Designing a minibinder against lactoylglutathione lyase

Our target is a lactoylglutathione lyase from Eubacteriales, a member of the enzyme family that helps cells detoxify methylglyoxal.

The target sequence: MKLFKSLFHVSLFCNDVKKSIEFYEKLGFEVLFYLQEKEGDEPWDYYIKVAHGQYIELQPVKGDNPHPHPDTAAYYDNQTAWHFALETEDMAQMIQVLNERGIEVVKSPEPDAERVYSIDDIFLSGDGCYVCWIVDPDGTPIELMEQVGETKQRMYDPA

We start from this 64-residue minibinder: MRRWTEEEAERILAEGERLAREGASNYRLSQYLIRALEPFKDPDAFEFFTRELNARVERVRAAR

Predicted structure:
């Protein structure tokens, strides 16, 4: 018996949800809908469509920012949720487009990580993917991946 | 699934190291590995060879 159909969404708190929406729109996504407590209220939840059946919720934080900015000294110690990943079919083009749109692409999610300007700057990961990273406005690391050839994912989870 | 021998590993890593000495980019080295590892069809091949080749490449590039 299959209890769950899929991973449906992740939810992110945002210090400035308008900036977050702009960021995710630059990745090529769109707000599909939003939720309000009452008609006319500022939405408390925006659903960003990544693909059919796959969403990112963006929710404004209340008051001071509880989510640390990526330049904090104790980056890995500040949260239990770590990152999520987005799969691309063309890493070279994706890097070029994101740089053109002003999104900083980096070799790792750490604060002083080297920039990535082209596919020539990155190397294959141990699972057979090209990997690079971006960081959203609130410090959430996003792993960007392209599967190359017979990755571990494809070999252990064949179609 | 066919695993590699120690001789095969050294041949693959030495050629990758040679390409790095000639100035090959990370992309070119990655494409080399994809082709070199094709015969093995072993899910652990990329993990082993990316780790071992990267270590050699770092040393080659640092020696300048």
């Amino acid at each position: 018996m299959k209890l769950f159909k899929s991973l449906f969404h992740v939810s992110l708190f945002c210090n400035d949800v308008k900036k977050s929406i702009e960021f995710y729109e630059k990745l090529g996504f769109e707000v599909l809908f939003y939720l309000q407590e009452k008609e006319g209220d500022e939405p408390w939840d925006y659903y960003i469509k990544v693909a059919h059946g796959q969403y990112i919720e963006l929710q404004p934080v209340k008051g001071d920012n509880p989510h640390p900015h990526p330049d904090t000294a104790a980056y890995y110690d500040n949260q239990t949720a770590w990152h999520f990943a987005l799969e691309t079919e063309d890493m070279a083009q994706m890097i070029q487009v994101l740089n053109e749109r002003g999104i900083e692409v980096v070799k790792s999610p750490e604060p002083d990580a080297e920039r990535v300007y082209s596919i020539d700057d990155i190397f294959l990961s141990g699972d057979g993917c090209y990997v690079c990273w971006i960081v959203d406005p609130d410090g959430t690391p996003i792993e960007l991946m392209e599967q190359v050839g017979e990755t571990k994912q494809r070999m252990y989870d064949p179609a | 699934m066919r695993r590699w021998t120690e001789e095969e590993a050294e041949r693959i890593l030495a050629e990758g190291e040679r390409l790095a000495r000639e100035g090959a980019s990370n992309y070119r080295l990655s494409q080399y590995l994809i082709r070199a590892l094709e015969p093995f069809k072993d899910p652990d091949a990329f993990e082993f060879f990316t780790r071992e080749l990267n270590a050699r490449v770092e040393r080659v590039r640092a020696a300048r």

The site lies toward the target's C-terminus. It takes in helical Ile119 to Asp121, a loop running on from Ile122 through Gly128, Tyr130 on a strand, a second loop from Val148 to Thr151, and helical Lys152 and Met155. Every residue we discuss above position 100 is the target's, and the rest are the binder's.

All the structures and binding changes here are a model's predictions, not experimental observations. Each round makes substitutions in the running best, initially the starting design, which has no reliable placement on the target.

1. We begin with T50V, in the binder's third helix, where Thr50 has no contacts we can assign. In the presence of T50V, predicted binding appears unaffected. Replacing a hydroxyl with a methyl group leaves the binder unplaced, and we keep the starting design.

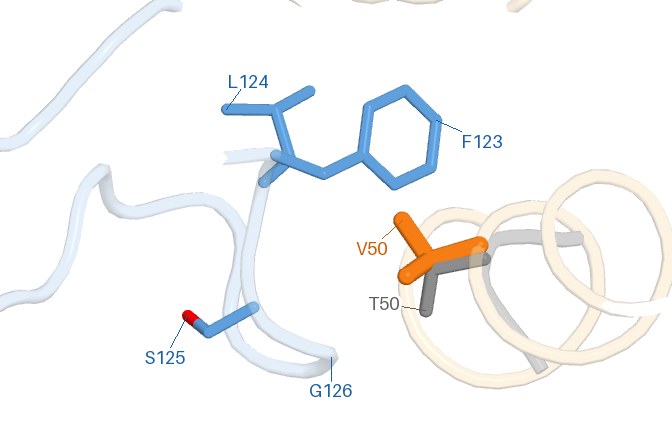
T50V beside target Phe123, Leu124, Ser125 and Gly126, with the old side chain gray, the new one orange and target residues blue. Only one of the repeated predictions is pictured each time, with dashes for its possible hydrogen bonds; the text goes by what most predictions agree on, which may be fewer bonds.

2. Next is S30N/P43T, in the second and third helices, again with no known contacts. What the pair produces is weaker predicted binding. With neither design convincingly docked, we cannot give a structural reason or separate the substitutions. Both are set aside.

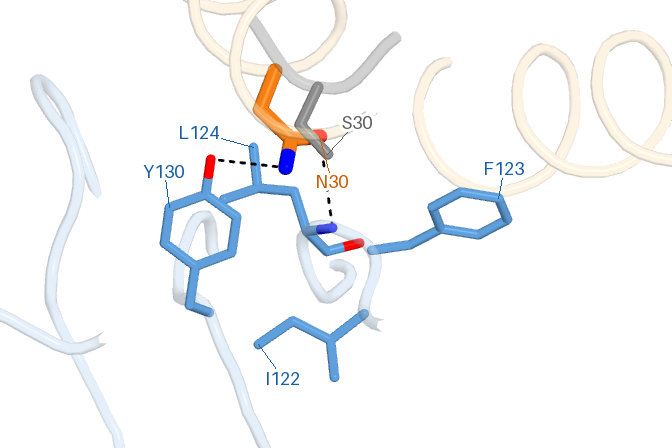
S30N with target Ile122, Phe123, Leu124 and Tyr130.

3. Y27N trades an aromatic ring in the second helix, with no partner established, for a small amide. By the prediction, Y27N is likely a wash. The binder's position remains uncertain, so we learn little about the ring, and Tyr27 stays.

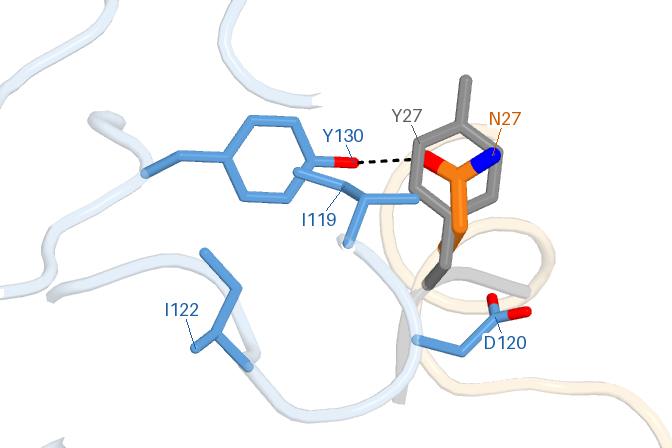
Y27N with target Ile119, Asp120, Ile122 and Tyr130.

4. R28A/I34L/T50V changes two positions in the second helix and one in the third, none with defined contacts. In its presence, predicted binding appears enhanced, and we have a new running best with a credible pose. Leu34 rests against target Leu124 and Val148, Val50 lies along Phe123 to Gly126, and Ala28 makes no consistent contact. Nonpolar side chains plausibly suit this greasy patch. Yet T50V alone did nothing, so at least one companion matters, and we cannot say which.

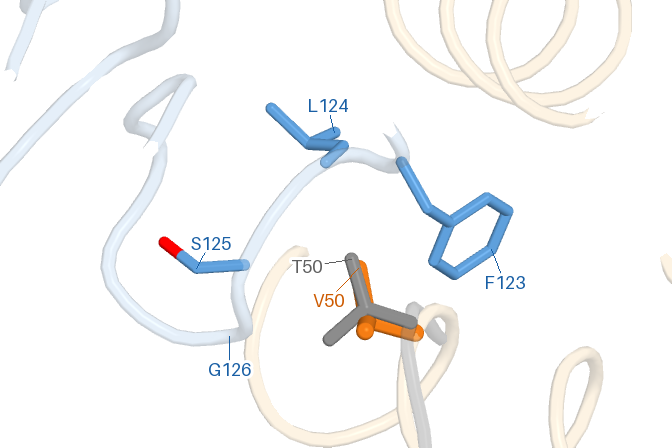
T50V with target Phe123, Leu124, Ser125 and Gly126.

5. Now consider D42S/F46Y. Asp42, in a binder loop, grazes target Glu150, while Phe46, in the third helix, sits against Leu124, Gly128, Gly149 and Glu150. What this produces is tighter predicted binding, and both are carried forward. Ser42 and Tyr46 keep the same neighbors; elsewhere, Asn54 reaches Phe123 and Asp44 loses a salt bridge to Lys152. Removing a negative charge near Glu150 may help, as may a hydroxyl at the ring's edge, but their effects are not separated.

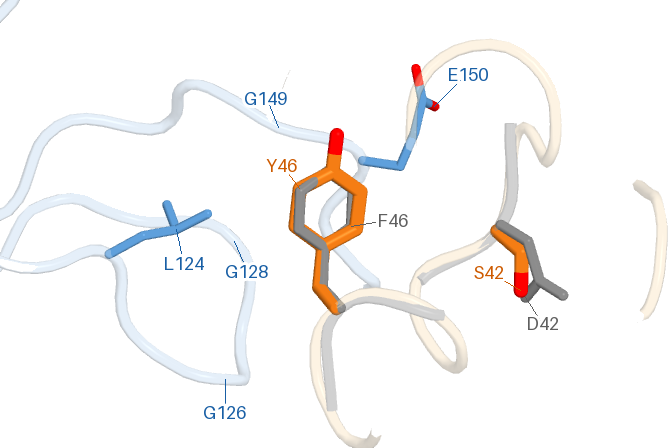
F46Y and D42S with target Leu124, Gly126, Gly128, Gly149 and Glu150.

6. In N26Q/E47L, the first position touches target Asp121 and Phe123 from the second helix, and the second makes a backbone-to-backbone hydrogen bond with Gly126 from the third. The model says this is likely a major setback. The binder no longer docks reliably, and we discard the pair. A longer amide may fit poorly, or leucine may be unsuited to the polar surroundings of Glu47; either could be responsible.

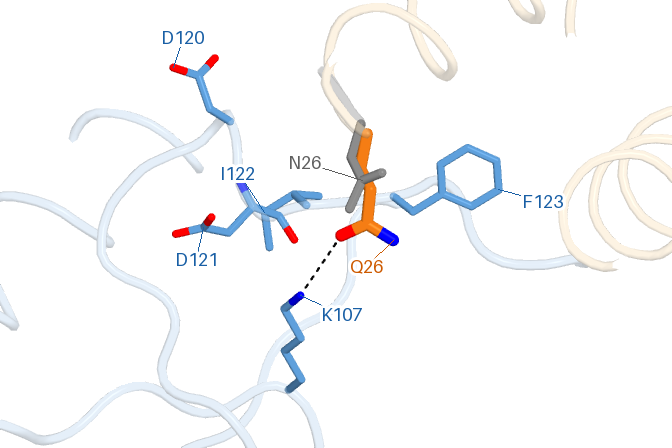
N26Q with target Asp120, Asp121, Ile122 and Phe123.

7. We try P43T by itself. Pro43, near the start of the third helix, contacts target Glu150, Thr151, Lys152 and Met155. In the presence of P43T, predicted binding appears enhanced, and it joins the running best. Thr43 keeps those partners, while Met1 loses touch with Met155. The contacts do not explain the gain, though a compact side chain with a hydroxyl may suit this partly polar surface. Notice that this substitution was part of a losing pair in round 2, before the binder had a pose.

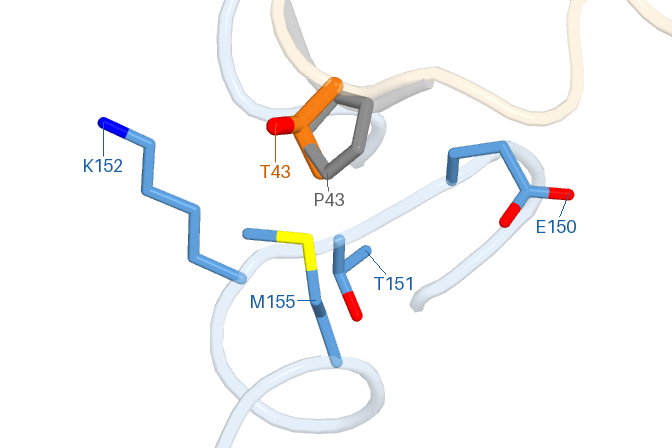
P43T with target Glu150, Thr151, Lys152 and Met155.

8. R61E reverses a charge near the end of the third helix, where Arg61 has no lasting contact with the target. What it produces is essentially unaltered predicted binding. Glu61 is equally uninvolved, presumably too distant for its charge to matter, and we keep arginine.

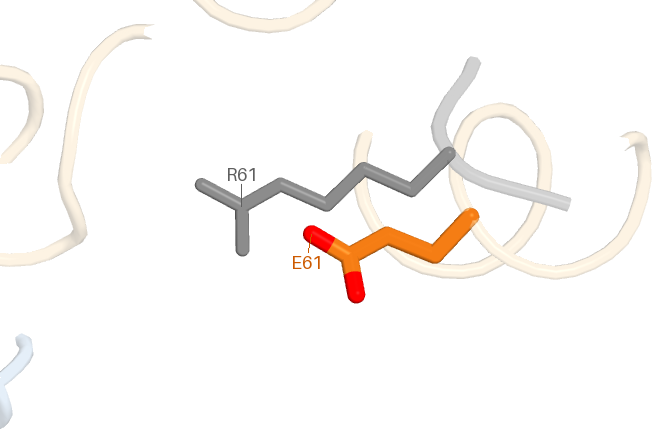
R61E, with no target residue near enough to draw.

9. L34I/Y46F restores two starting residues. Leu34 touches target Leu124 and Val148, and Tyr46 touches Leu124, Gly128, Gly149 and Glu150. As modelled, the pair is likely a setback. Ile34 loses Leu124, as does neighboring Leu33, and Phe46 loses Gly128, although Ser25, Asn26 and Val50 pick up contacts with Asp120, Ile122 and Phe123, respectively. A looser fit around Leu124 may be the cost, but we cannot divide the blame. Leu34 and Tyr46 stay.

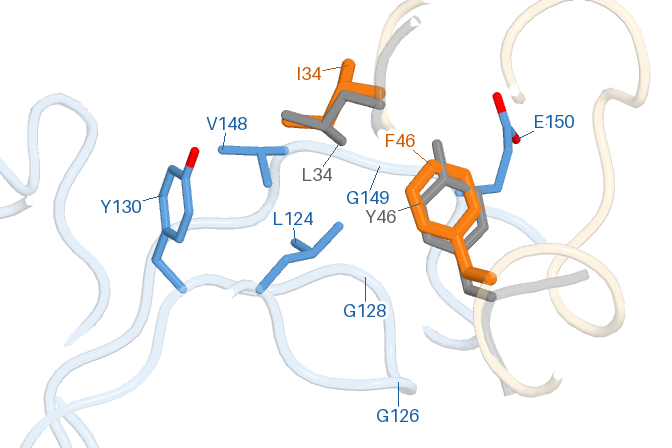
Y46F and L34I with target Leu124, Gly128, Val148, Gly149 and Glu150.

10. T43S/E47A shortens two side chains in the third helix. Thr43 meets target Glu150 to Lys152 and Met155, while Glu47 has its backbone bond to Gly126 and, by now, a salt bridge to Lys152. In the presence of this pair, predicted binding appears sharply diminished. No dependable pose survives, and we reject it. Alanine cannot form that salt bridge, and serine offers less packing surface. Both rounds replacing Glu47 have lost the pose, which is suggestive, but each included another substitution.

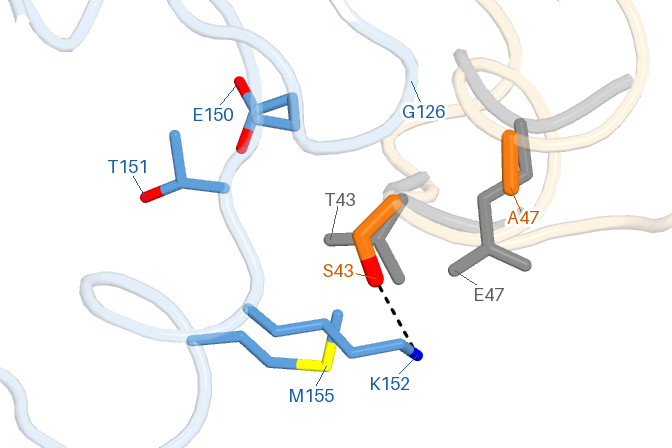
T43S and E47A with target Gly126, Glu150, Thr151, Lys152 and Met155.

11. T43I keeps the branched shape of Thr43 but removes its hydroxyl, beside target Glu150, Thr151, Lys152 and Met155. What it produces is weaker predicted binding, so threonine stays. Ile43 touches the same residues, leaving no obvious explanation in the contacts. Perhaps a larger, wholly nonpolar group is less comfortable among these charged neighbors.

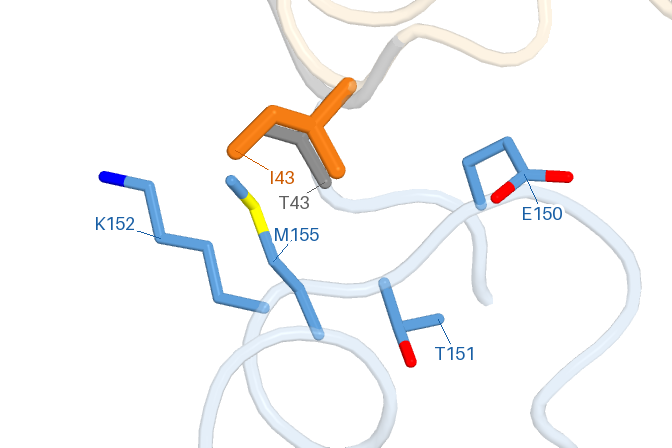
T43I with target Glu150, Thr151, Lys152 and Met155.

12. T43H puts a polar ring against that same stretch of target. The prediction makes T43H a likely setback. His43 contacts Asp127, Lys152 and Met155 and hydrogen-bonds to the Glu150 backbone, but it gives up Thr151, and Glu47 loses its salt bridge to Lys152. Polarity alone seems insufficient, since the bulkier ring may disturb its neighbors. We retain Thr43.

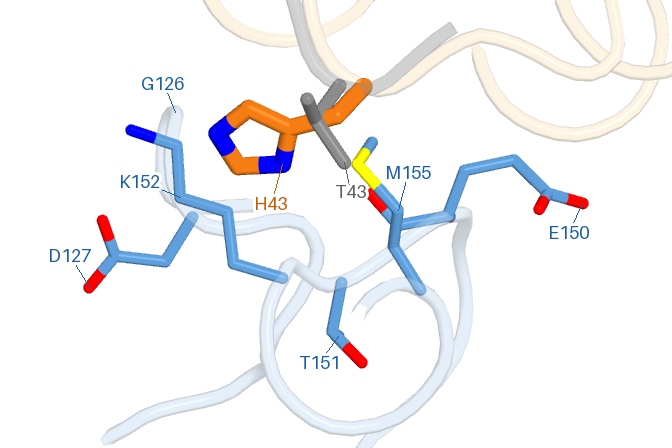
T43H with target Asp127, Glu150, Thr151, Lys152 and Met155.

13. Y27W/S30E/Q31F takes us to the second helix. Tyr27 lies against target Ile119, Asp120 and Tyr130, with a backbone-to-backbone bond to Ile122. Ser30 hydrogen-bonds to the Leu124 backbone and touches Leu124 and Tyr130, and Gln31 just brushes Tyr130. In the presence of these substitutions, predicted binding appears greatly diminished. The binder cannot be placed with confidence, and none is kept. Larger rings may crowd this face, or glutamate may bury a charge against the loop backbone; the round cannot distinguish these.

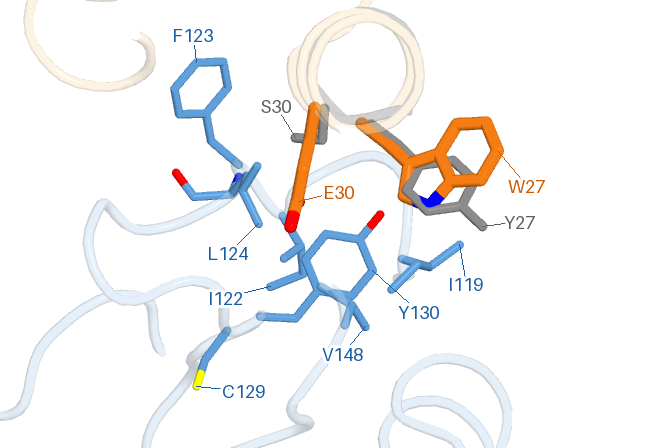
Y27W and S30E, overlaid on the earlier design's pose, with target Ile119, Ile122, Phe123, Leu124 and Tyr130.

14. S25G removes a side chain from the loop just before the second helix, where Ser25 lightly touches target Asp120. What it produces is tighter predicted binding, giving a new running best. Gly25 itself still makes only glancing contact. The change is next door, where Asn26 now packs against Asp120 and forms hydrogen bonds with it that involve the backbone. Glycine's flexibility probably lets the start of the helix settle closer.

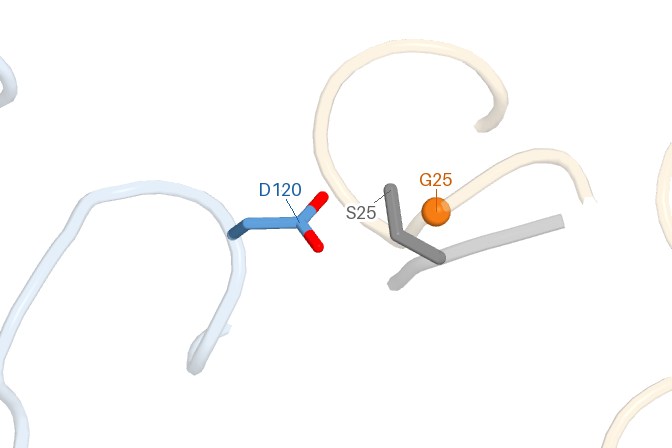
S25G with target Asp120.

15. We now take S30N alone, replacing the serine that bonds to the target's Leu124 backbone and touches Leu124 and Tyr130. By the model's estimate, S30N is likely a wash. Asn30 keeps those interactions and adds a hydrogen bond to the Ile122 backbone and contact with Phe123. However, packing is lost between Asn26 and Asp120, Tyr27 and Tyr130, and Leu33 and Phe123. Gains and losses may cancel, and the running best is unchanged.

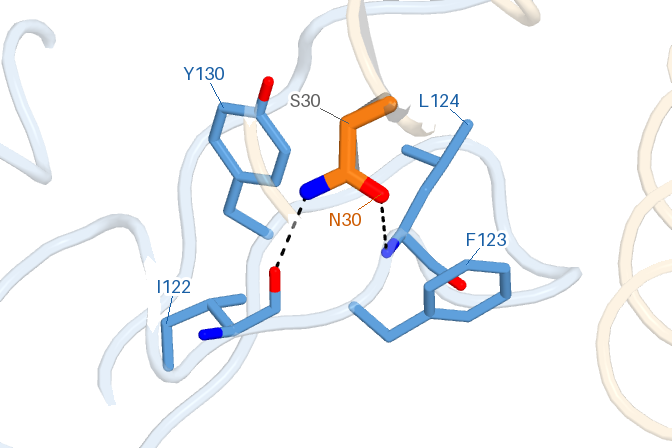
S30N with target Ile122, Phe123, Leu124 and Tyr130.

16. R11A trims a first-helix arginine that has no persistent target contact. In its presence, predicted binding appears unaffected. Ala11 also stays clear of the target, consistent with a position outside the interface, and we leave Arg11 in place.

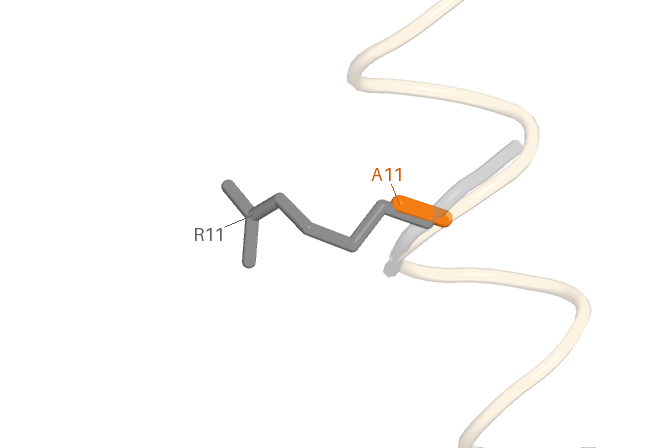
R11A, with no target residue within drawing range.

17. S30N/N54K pairs substitutions in the second and third helices. Ser30 has its contacts with target Leu124 and Tyr130, and Asn54 leans on Phe123. What the pair produces is tighter predicted binding, and we adopt both. Asn30 again bonds to the Ile122 and Leu124 backbones and touches Phe123, Leu124 and Tyr130, while Tyr27 again loses Tyr130. Lys54 stays on Phe123, where its long hydrocarbon stem may cover the ring better. Since S30N alone was neutral in this background, N54K seems to make the difference, though it may depend on Asn30.

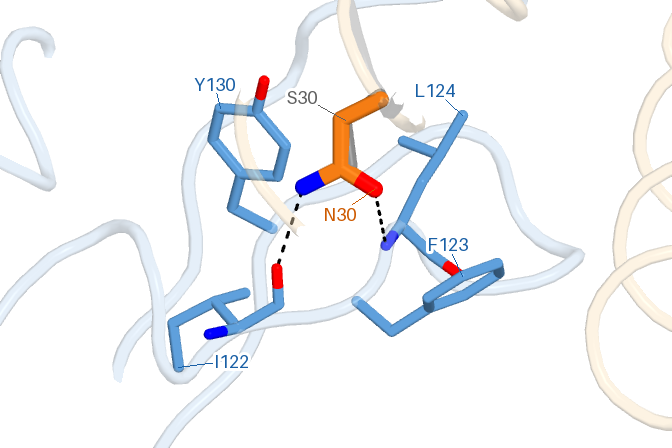
S30N with target Ile122, Phe123, Leu124 and Tyr130.

That last design is the best overall, with a confidently modelled interface and far better predicted binding than the start. It carries S25G/R28A/S30N/I34L/D42S/P43T/F46Y/T50V/N54K.

Its sequence: MRRWTEEEAERILAEGERLAREGAGNYALNQYLLRALEPFKSTDAYEFFVRELKARVERVRAAR

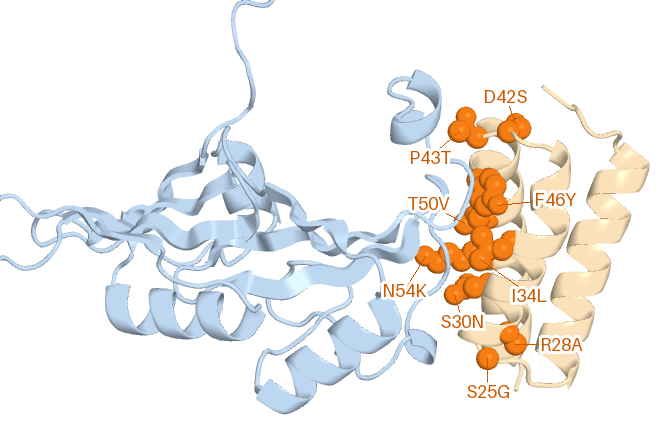
The final complex, with the target pale blue, the binder pale orange and side chains that differ from the start as orange spheres.

So what does this target want? The predictions favor two helices that cover its Phe123 and Leu124 with nonpolar surface. Leu29, Leu33, Val50 and the stem of Lys54 meet Phe123; Leu33, Tyr46 and Val50 meet Leu124; and Leu34 reaches Val148. Tyr46 also lays its ring along Gly128, Gly149 and Glu150.

Around that core, they favor modestly sized polar groups that hydrogen-bond to the target's backbone: Asn26 at Asp120, helped by glycine at 25, and Asn30 at Ile122 and Leu124, although serine did about as well there before Lys54 arrived. Tyr27 covers Ile119 and Asp120, and Gln31 bonds to Tyr130. At the other end, they favor a small, polar threonine at 43 and a glutamate at 47 that pairs with Lys152.

The predictions discourage isoleucine or histidine at 43. With less certainty, because the substitutions came in groups, they also argue against replacing Glu47, lengthening Asn26, restoring Ile34 with Phe46, or loading positions 27, 30 and 31 with extra bulk and charge. Changes at 11 and 61, away from the target, offer little predicted benefit.